Client: A tryptophan sits on a strand in the site I want to bind, on a bacterial DUF192 domain-containing protein.

The target sequence is: MILRNSRTGAALAVRVERASTVLGRTRGLLGRSGLPQGEALLLEPCASIHTLFMRFPIDAVFLSRELLVVRAISALRPWRATRFHRGAAMAVELPEGTLARTGTREGDLLELEV

My starting minibinder is: EEEEEEEDDDDYIVLDDGGPEEREKFKKLKEKIVEEFLKLLKKIKNKSKKEKKEEFKKYRSKFEEEMEEEGFSDAKREAFRLILDNMRLMLVQ

The predicted pose of the binder on its target:
Amino acid sequence: MILRNSRTGAALAVRVERASTVLGRTRGLLGRSGLPQGEALLLEPCASIHTLFMRFPIDAVFLSRELLVVRAISALRPWRATRFHRGAAMAVELPEGTLARTGTREGDLLELEV
Amino acid sequence: EEEEEEEDDDDYIVLDDGGPEEREKFKKLKEKIVEEFLKLLKKIKNKSKKEKKEEFKKYRSKFEEEMEEEGFSDAKREAFRLILDNMRLMLVQ
């Protein structure tokens, strides 16, 4: 799956991994030394994420069911937990710097491509 | 002193306070919450939506009591509540 910003045309990720199981959602990126460029982790349903026990920062977006960016967080450092975002149906964890590189911000519409 | 960053709504809680022992205790409790949630899901698999909500309330109350007994900071307690709120989303299928 490819995640793309409709407004800018830029790909946020070209390999999106779904973490839809309870275990997958609770583990997230735990134990990893990094998240490779072009990869992303999709958490659904999700309205809050945490970076507990991580060793690297990430970028994150919270999306509505229509893939509208409800909230965008750049460089979320380890040992953080986000607030609960009532408008969010899912969250995407991204390599640090992805939001800046793609020009992605709140209110943007994203696309998921097979 | 000087206002440094505070420009926008930062939607996160900073949790890296305390020492290594408090962080390890927090990690252990989070692992227990996840383990017990998986057991809860198996227990309530064939129960009604109402019964699932009742069982989750009991599960949640148990961990809220443990969090108070452990003496975690307000920030860490709020993080646990957010984790529990997020888990509740998976009960409604």

Consultant: That is the target's Trp79. The binder lays a strand along this stretch and sets its first and third helices against the neighboring surface. Every structure and binding effect here is computed from modelled interfaces, not measured. Each round is compared with the template, the best design so far.

Client: Lys27, in the binder's first helix, rests on target Phe53. How does Lys27→Tyr alter the interaction?

Consultant: The predicted interaction is essentially unaltered, so the template stands. Tyrosine still meets Phe53, while binder Lys30 loses its hydrogen bond to target His50 and binder Val34 leaves target Thr26.

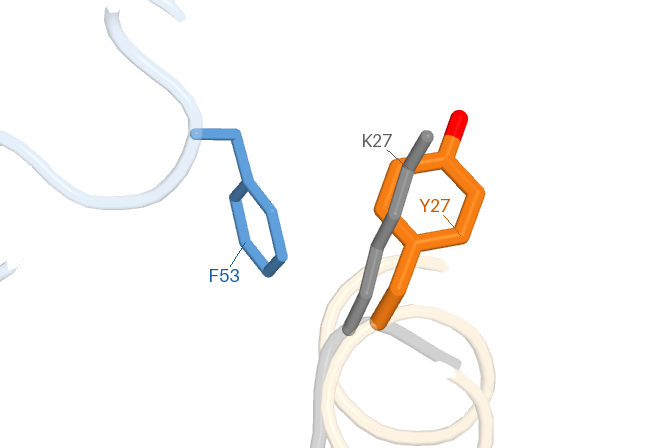
Lys27→Tyr beside target Phe53, with the old side chain gray, the new one orange and target residues blue. Throughout, dashed lines are the polar contacts of just the one model drawn; the text counts only contacts that most of the models share.

Client: Further along that helix, Phe37 touches target Val22. Could Phe37→Met cost the binder some grip?

Consultant: Yes, the predicted grip loosens, and no reliable pose emerges. A flexible methionine may cover valine less well than a rigid ring does.

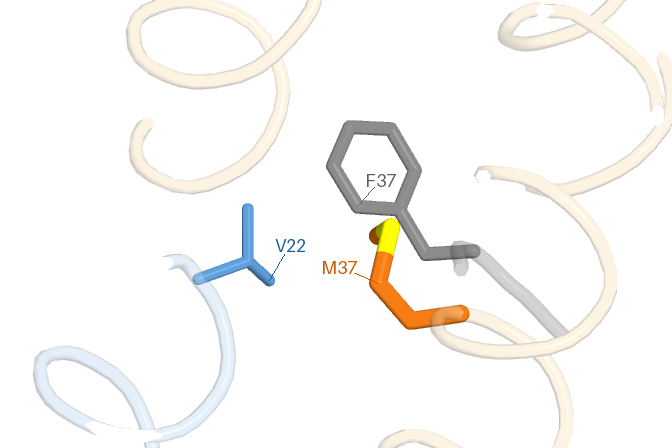
Phe37→Met beside target Val22.

Client: I only have budget for improvements. Does Phe26→Thr qualify? This first-helix ring leans on target Leu52.

Consultant: It doesn't; predicted binding goes down, and the binder's placement becomes uncertain. Threonine is probably too small and polar to cover leucine, and it suits helices poorly.

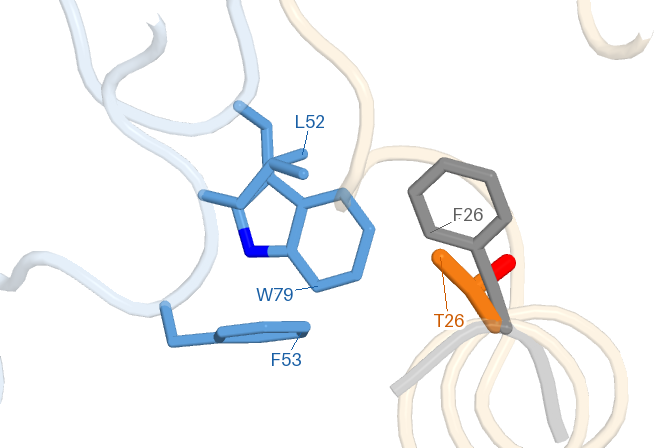
Phe26→Thr laid onto the template's pose, with target Leu52, Phe53 and Trp79.

Client: Glu78, in the binder's third helix, forms a salt bridge with target Arg83. What is your estimate for Glu78→Lys?

Consultant: It likely impairs binding, and yields no trustworthy pose. The reversed charge presumably turns attraction to arginine into repulsion.

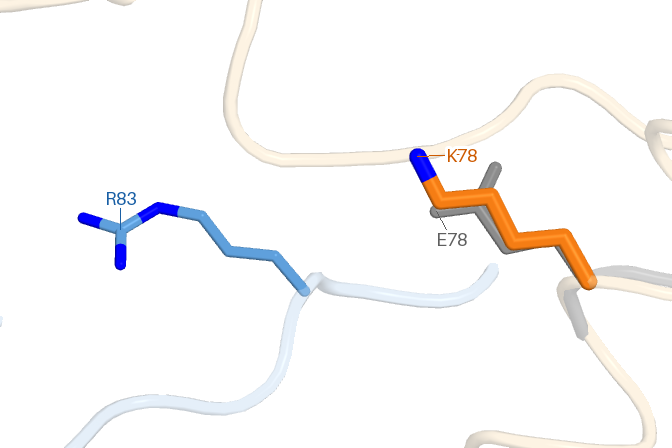
Glu78→Lys beside target Arg83.

Client: Met90, on the same helix, lies against target Arg25. Does Met90→Ile enhance binding?

Consultant: No, predicted binding is about the same. Isoleucine contacts target Val22 instead, and binder Lys30 loses its hydrogen bond to the backbone of target Thr26. We keep methionine.

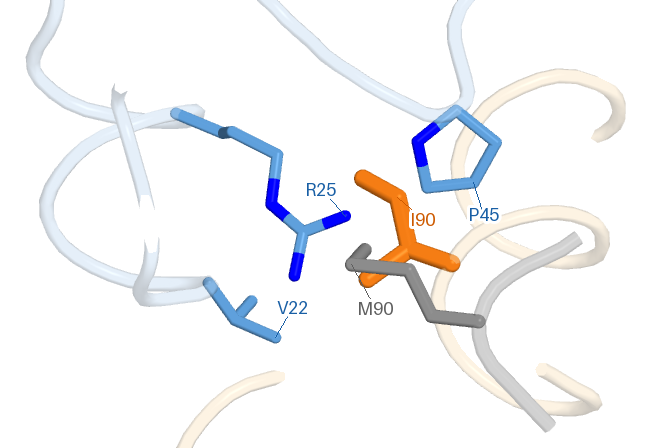
Met90→Ile with target Val22, Arg25 and Pro45.

Client: That first-helix Lys30 hydrogen-bonds to target His50 as well as the Thr26 backbone. How does Lys30→Tyr alter the interaction?

Consultant: The predicted interaction is enhanced, and this becomes the template. Tyrosine keeps both bonds and adds packing against target His50 and Phe53, while binder Asn86 gains contact with target Ser48. The likely advantage is a polar tip carried on a ring that fits against aromatic neighbors.

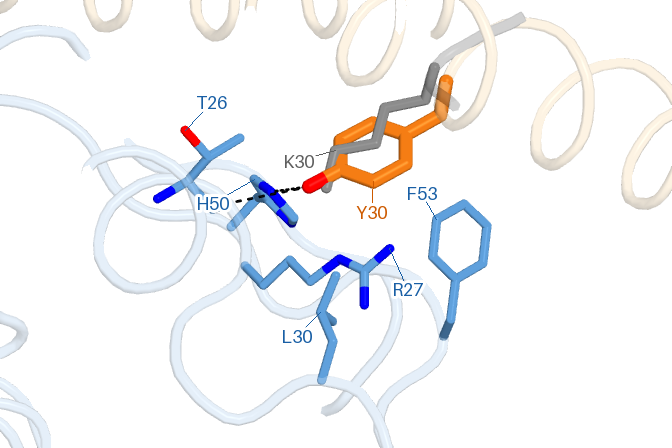
Lys30→Tyr with target Thr26, Arg27, Leu30, His50 and Phe53.

Client: Glu4, in the binder's opening loop, has no lasting target contact. Could Glu4→Asp cost any grip?

Consultant: No, the predicted grip stays as before. Aspartate keeps the charge and makes no steady contact either, so Glu4 remains.

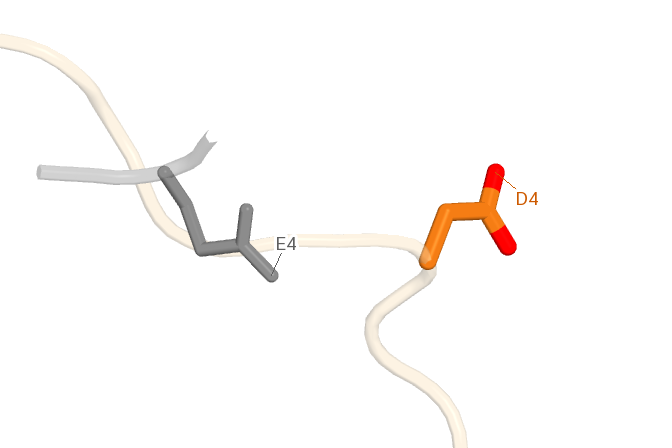
Glu4→Asp, with the old binder laid onto the new pose and no target residue close enough to draw.

Client: The template's Leu82, in the third helix, touches target Arg83 and Phe84. Does Leu82→Tyr earn a place in my budget?

Consultant: It qualifies; predicted binding goes up, and Tyr82 joins Tyr30 in the template. The partners are unchanged, but a flat ring may fit arginine and phenylalanine better. Elsewhere, binder Tyr30 gains target Leu52, and binder Phe26 loses target Trp79.

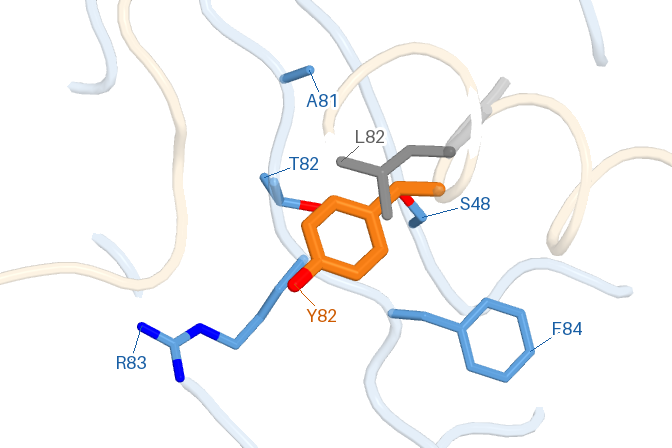
Leu82→Tyr with target Ser48, Ala81, Thr82, Arg83 and Phe84.

Client: Estimate Glu4→Asp on this template, where the loop glutamate still has no steady partner.

Consultant: It likely maintains binding. Aspartate again finds nothing to hold, and the template stays.

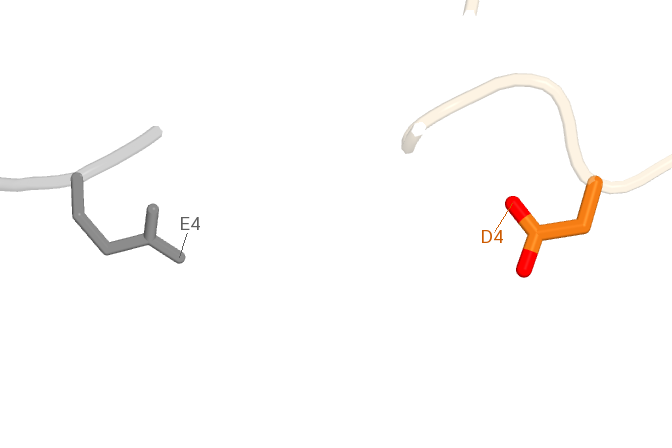
Glu4→Asp, with the old binder laid onto the new pose and no target residue within drawing range.

Client: Asp9, in that loop, also lacks a steady contact. Does Asp9→Ser enhance binding?

Consultant: No, predicted binding barely changes, so we keep Asp9. Serine finds no partner, and binder Tyr12 loses touch with target Thr82. This charge seems dispensable.

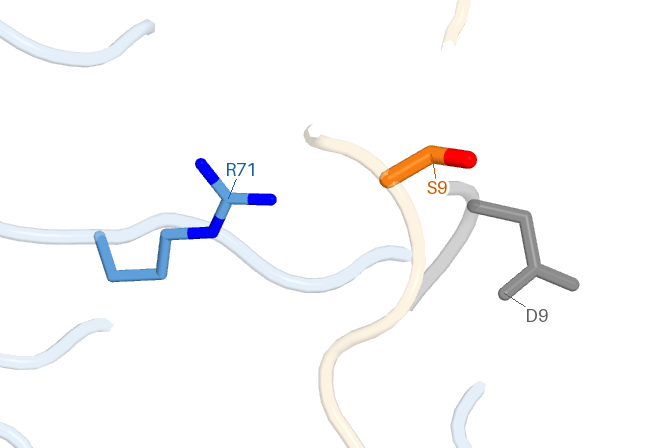
Asp9→Ser near target Arg71.

Client: Back to binder Lys27, against target Phe53. What does Lys27→Arg do to the interaction?

Consultant: It leaves the modelled interaction much as it is, so lysine stays. Arginine touches Phe53 too, suggesting that various long or bulky side chains can supply this contact.

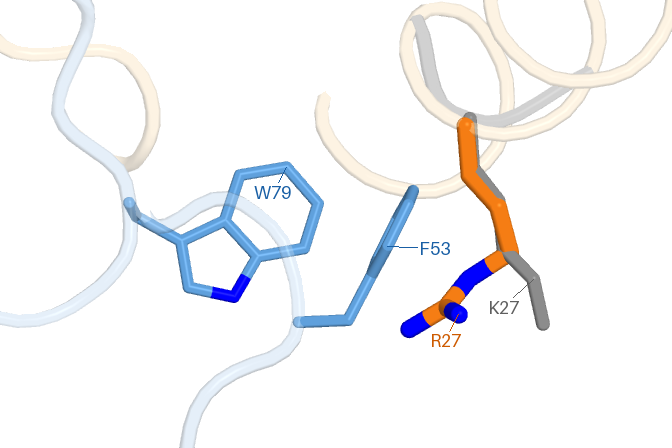
Lys27→Arg with target Phe53 and Trp79.

Client: Val14, on the binder's strand, sits against target Arg80. Could Val14→Tyr cost some grip?

Consultant: Yes, the predicted grip loosens. Tyrosine still touches Arg80, and binder Leu15 gains target Ala81, so the contacts don't explain the loss. Compact, branched valine may simply fit this strand better.

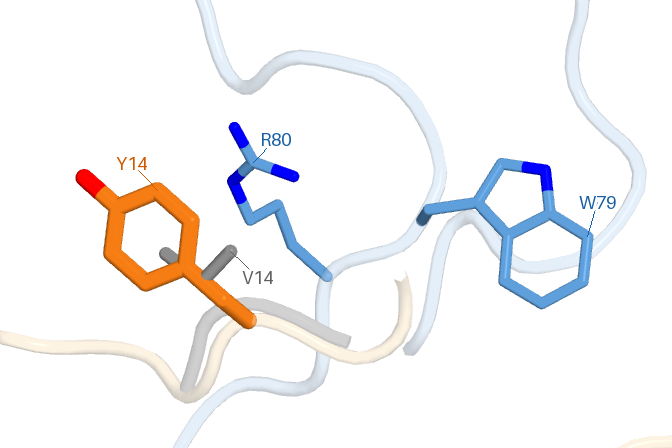
Val14→Tyr with target Trp79 and Arg80.

Client: Asp85, in the binder's third helix, contacts target Phe84. Is Asp85→Ala worth funding?

Consultant: It isn't; predicted binding goes down. Alanine still reaches Phe84, leaving the cause unclear. Perhaps aspartate's negative charge helps near this arginine-rich surface.

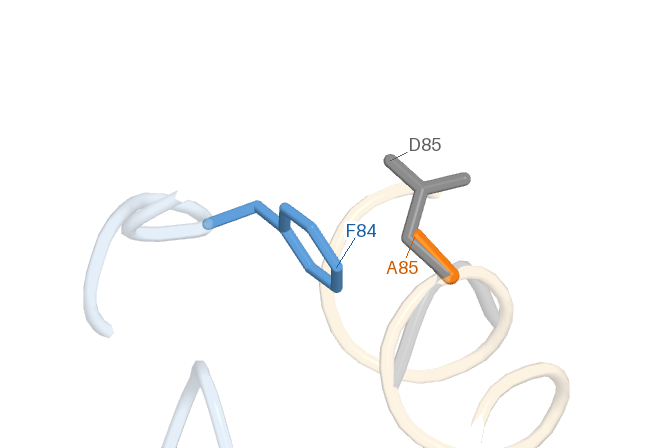
Asp85→Ala beside target Phe84.

Client: Binder Tyr82 lies on target Arg83 and Phe84. Would Tyr82→Phe improve, impair or maintain binding?

Consultant: It likely maintains binding, and we keep tyrosine. Phenylalanine holds the same partners, though binder Tyr12 loses target Thr82. That suggests the advantage over leucine comes from the ring, with little owed to the hydroxyl.

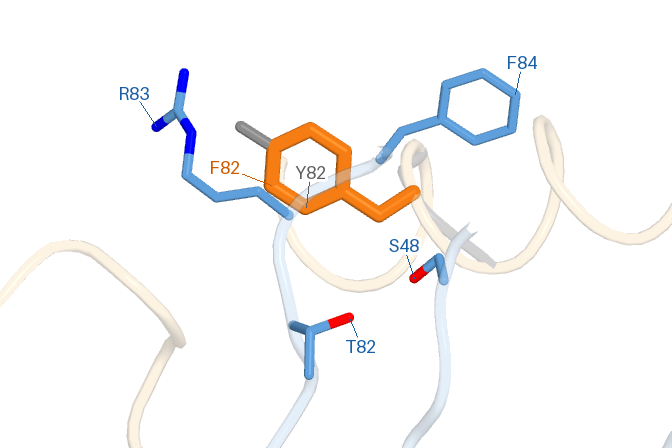
Tyr82→Phe with target Ser48, Thr82, Arg83 and Phe84.

Client: Asp11, just before the binder's strand, touches target Arg71 and Ile73, forms a salt bridge with Arg71, and bonds backbone to backbone with target Arg83. Does Asp11→Ser enhance binding?

Consultant: No, predicted binding is roughly level, and Asp11 stays. Serine keeps only the backbone bond, so the salt bridge apparently contributes little, perhaps because water competes for those charges.

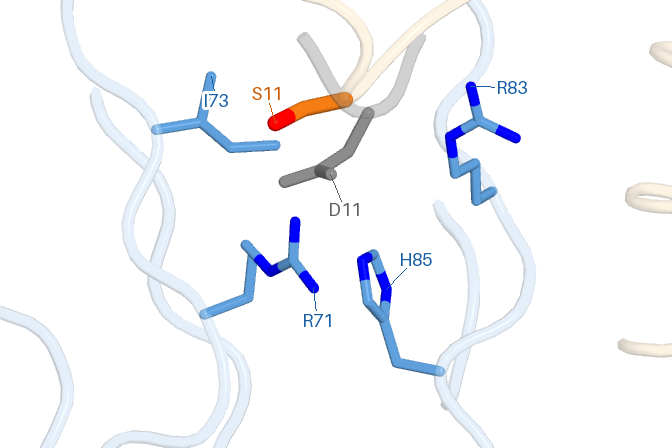
Asp11→Ser with target Arg71, Ile73, Arg83 and His85.

Client: Ile13, on the binder's strand, makes a backbone hydrogen bond with target Ala81. How does Ile13→Ser alter the interaction?

Consultant: The predicted interaction is greatly diminished. The backbone bond survives, and binder Leu15 and Phe26 even gain target Ala81 and Trp79, respectively, so the contacts don't account for it. Isoleucine favors strands and may brace this one against the binder's core, which serine would do poorly.

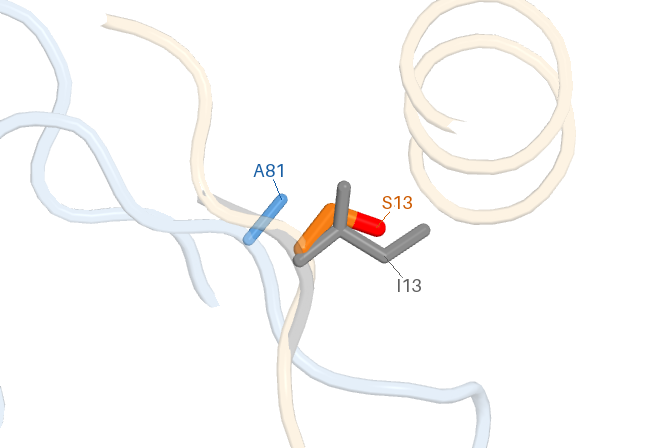
Ile13→Ser beside target Ala81.

Client: Which design comes out best overall?

Consultant: The template carrying Lys30→Tyr + Leu82→Tyr, which is predicted to bind far better than the start.

Its sequence is: EEEEEEEDDDDYIVLDDGGPEEREKFKKLYEKIVEEFLKLLKKIKNKSKKEKKEEFKKYRSKFEEEMEEEGFSDAKREAFRYILDNMRLMLVQ

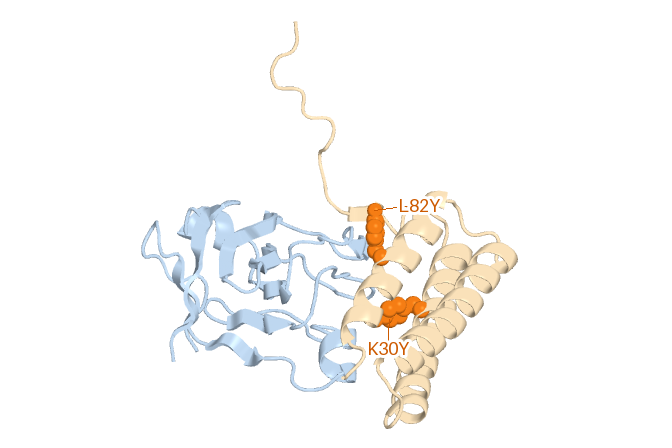
The final complex, with the target pale blue, the binder pale orange and the side chains that differ from the start as orange spheres.

Client: So what does this target want from a binder?

Consultant: The predictions favor a strand paired with the backbone of target Trp79, Ala81 and Arg83, with branched, hydrophobic residues at binder positions 13 and 14.

On the helices, they favor aromatic rings. Binder position 30 suits tyrosine, which both hydrogen-bonds and packs around target His50. Position 82 takes tyrosine or phenylalanine against target Arg83 and Phe84, while binder Phe26 and Phe37 cover target Leu52 and Val22. Binder Asn86 bonds to the backbone of target Ala47 and Ser48, though no round tests it directly.

Binder positions 4, 9, 11, 27 and 90 tolerate the mutations tried, without predicted gain. The predictions favor keeping binder Asp85 and avoiding a positive charge at 78, as judged while 82 is still leucine. They also argue against giving up the rings at 26 and 37, putting tyrosine at 14 and, above all, putting serine at 13.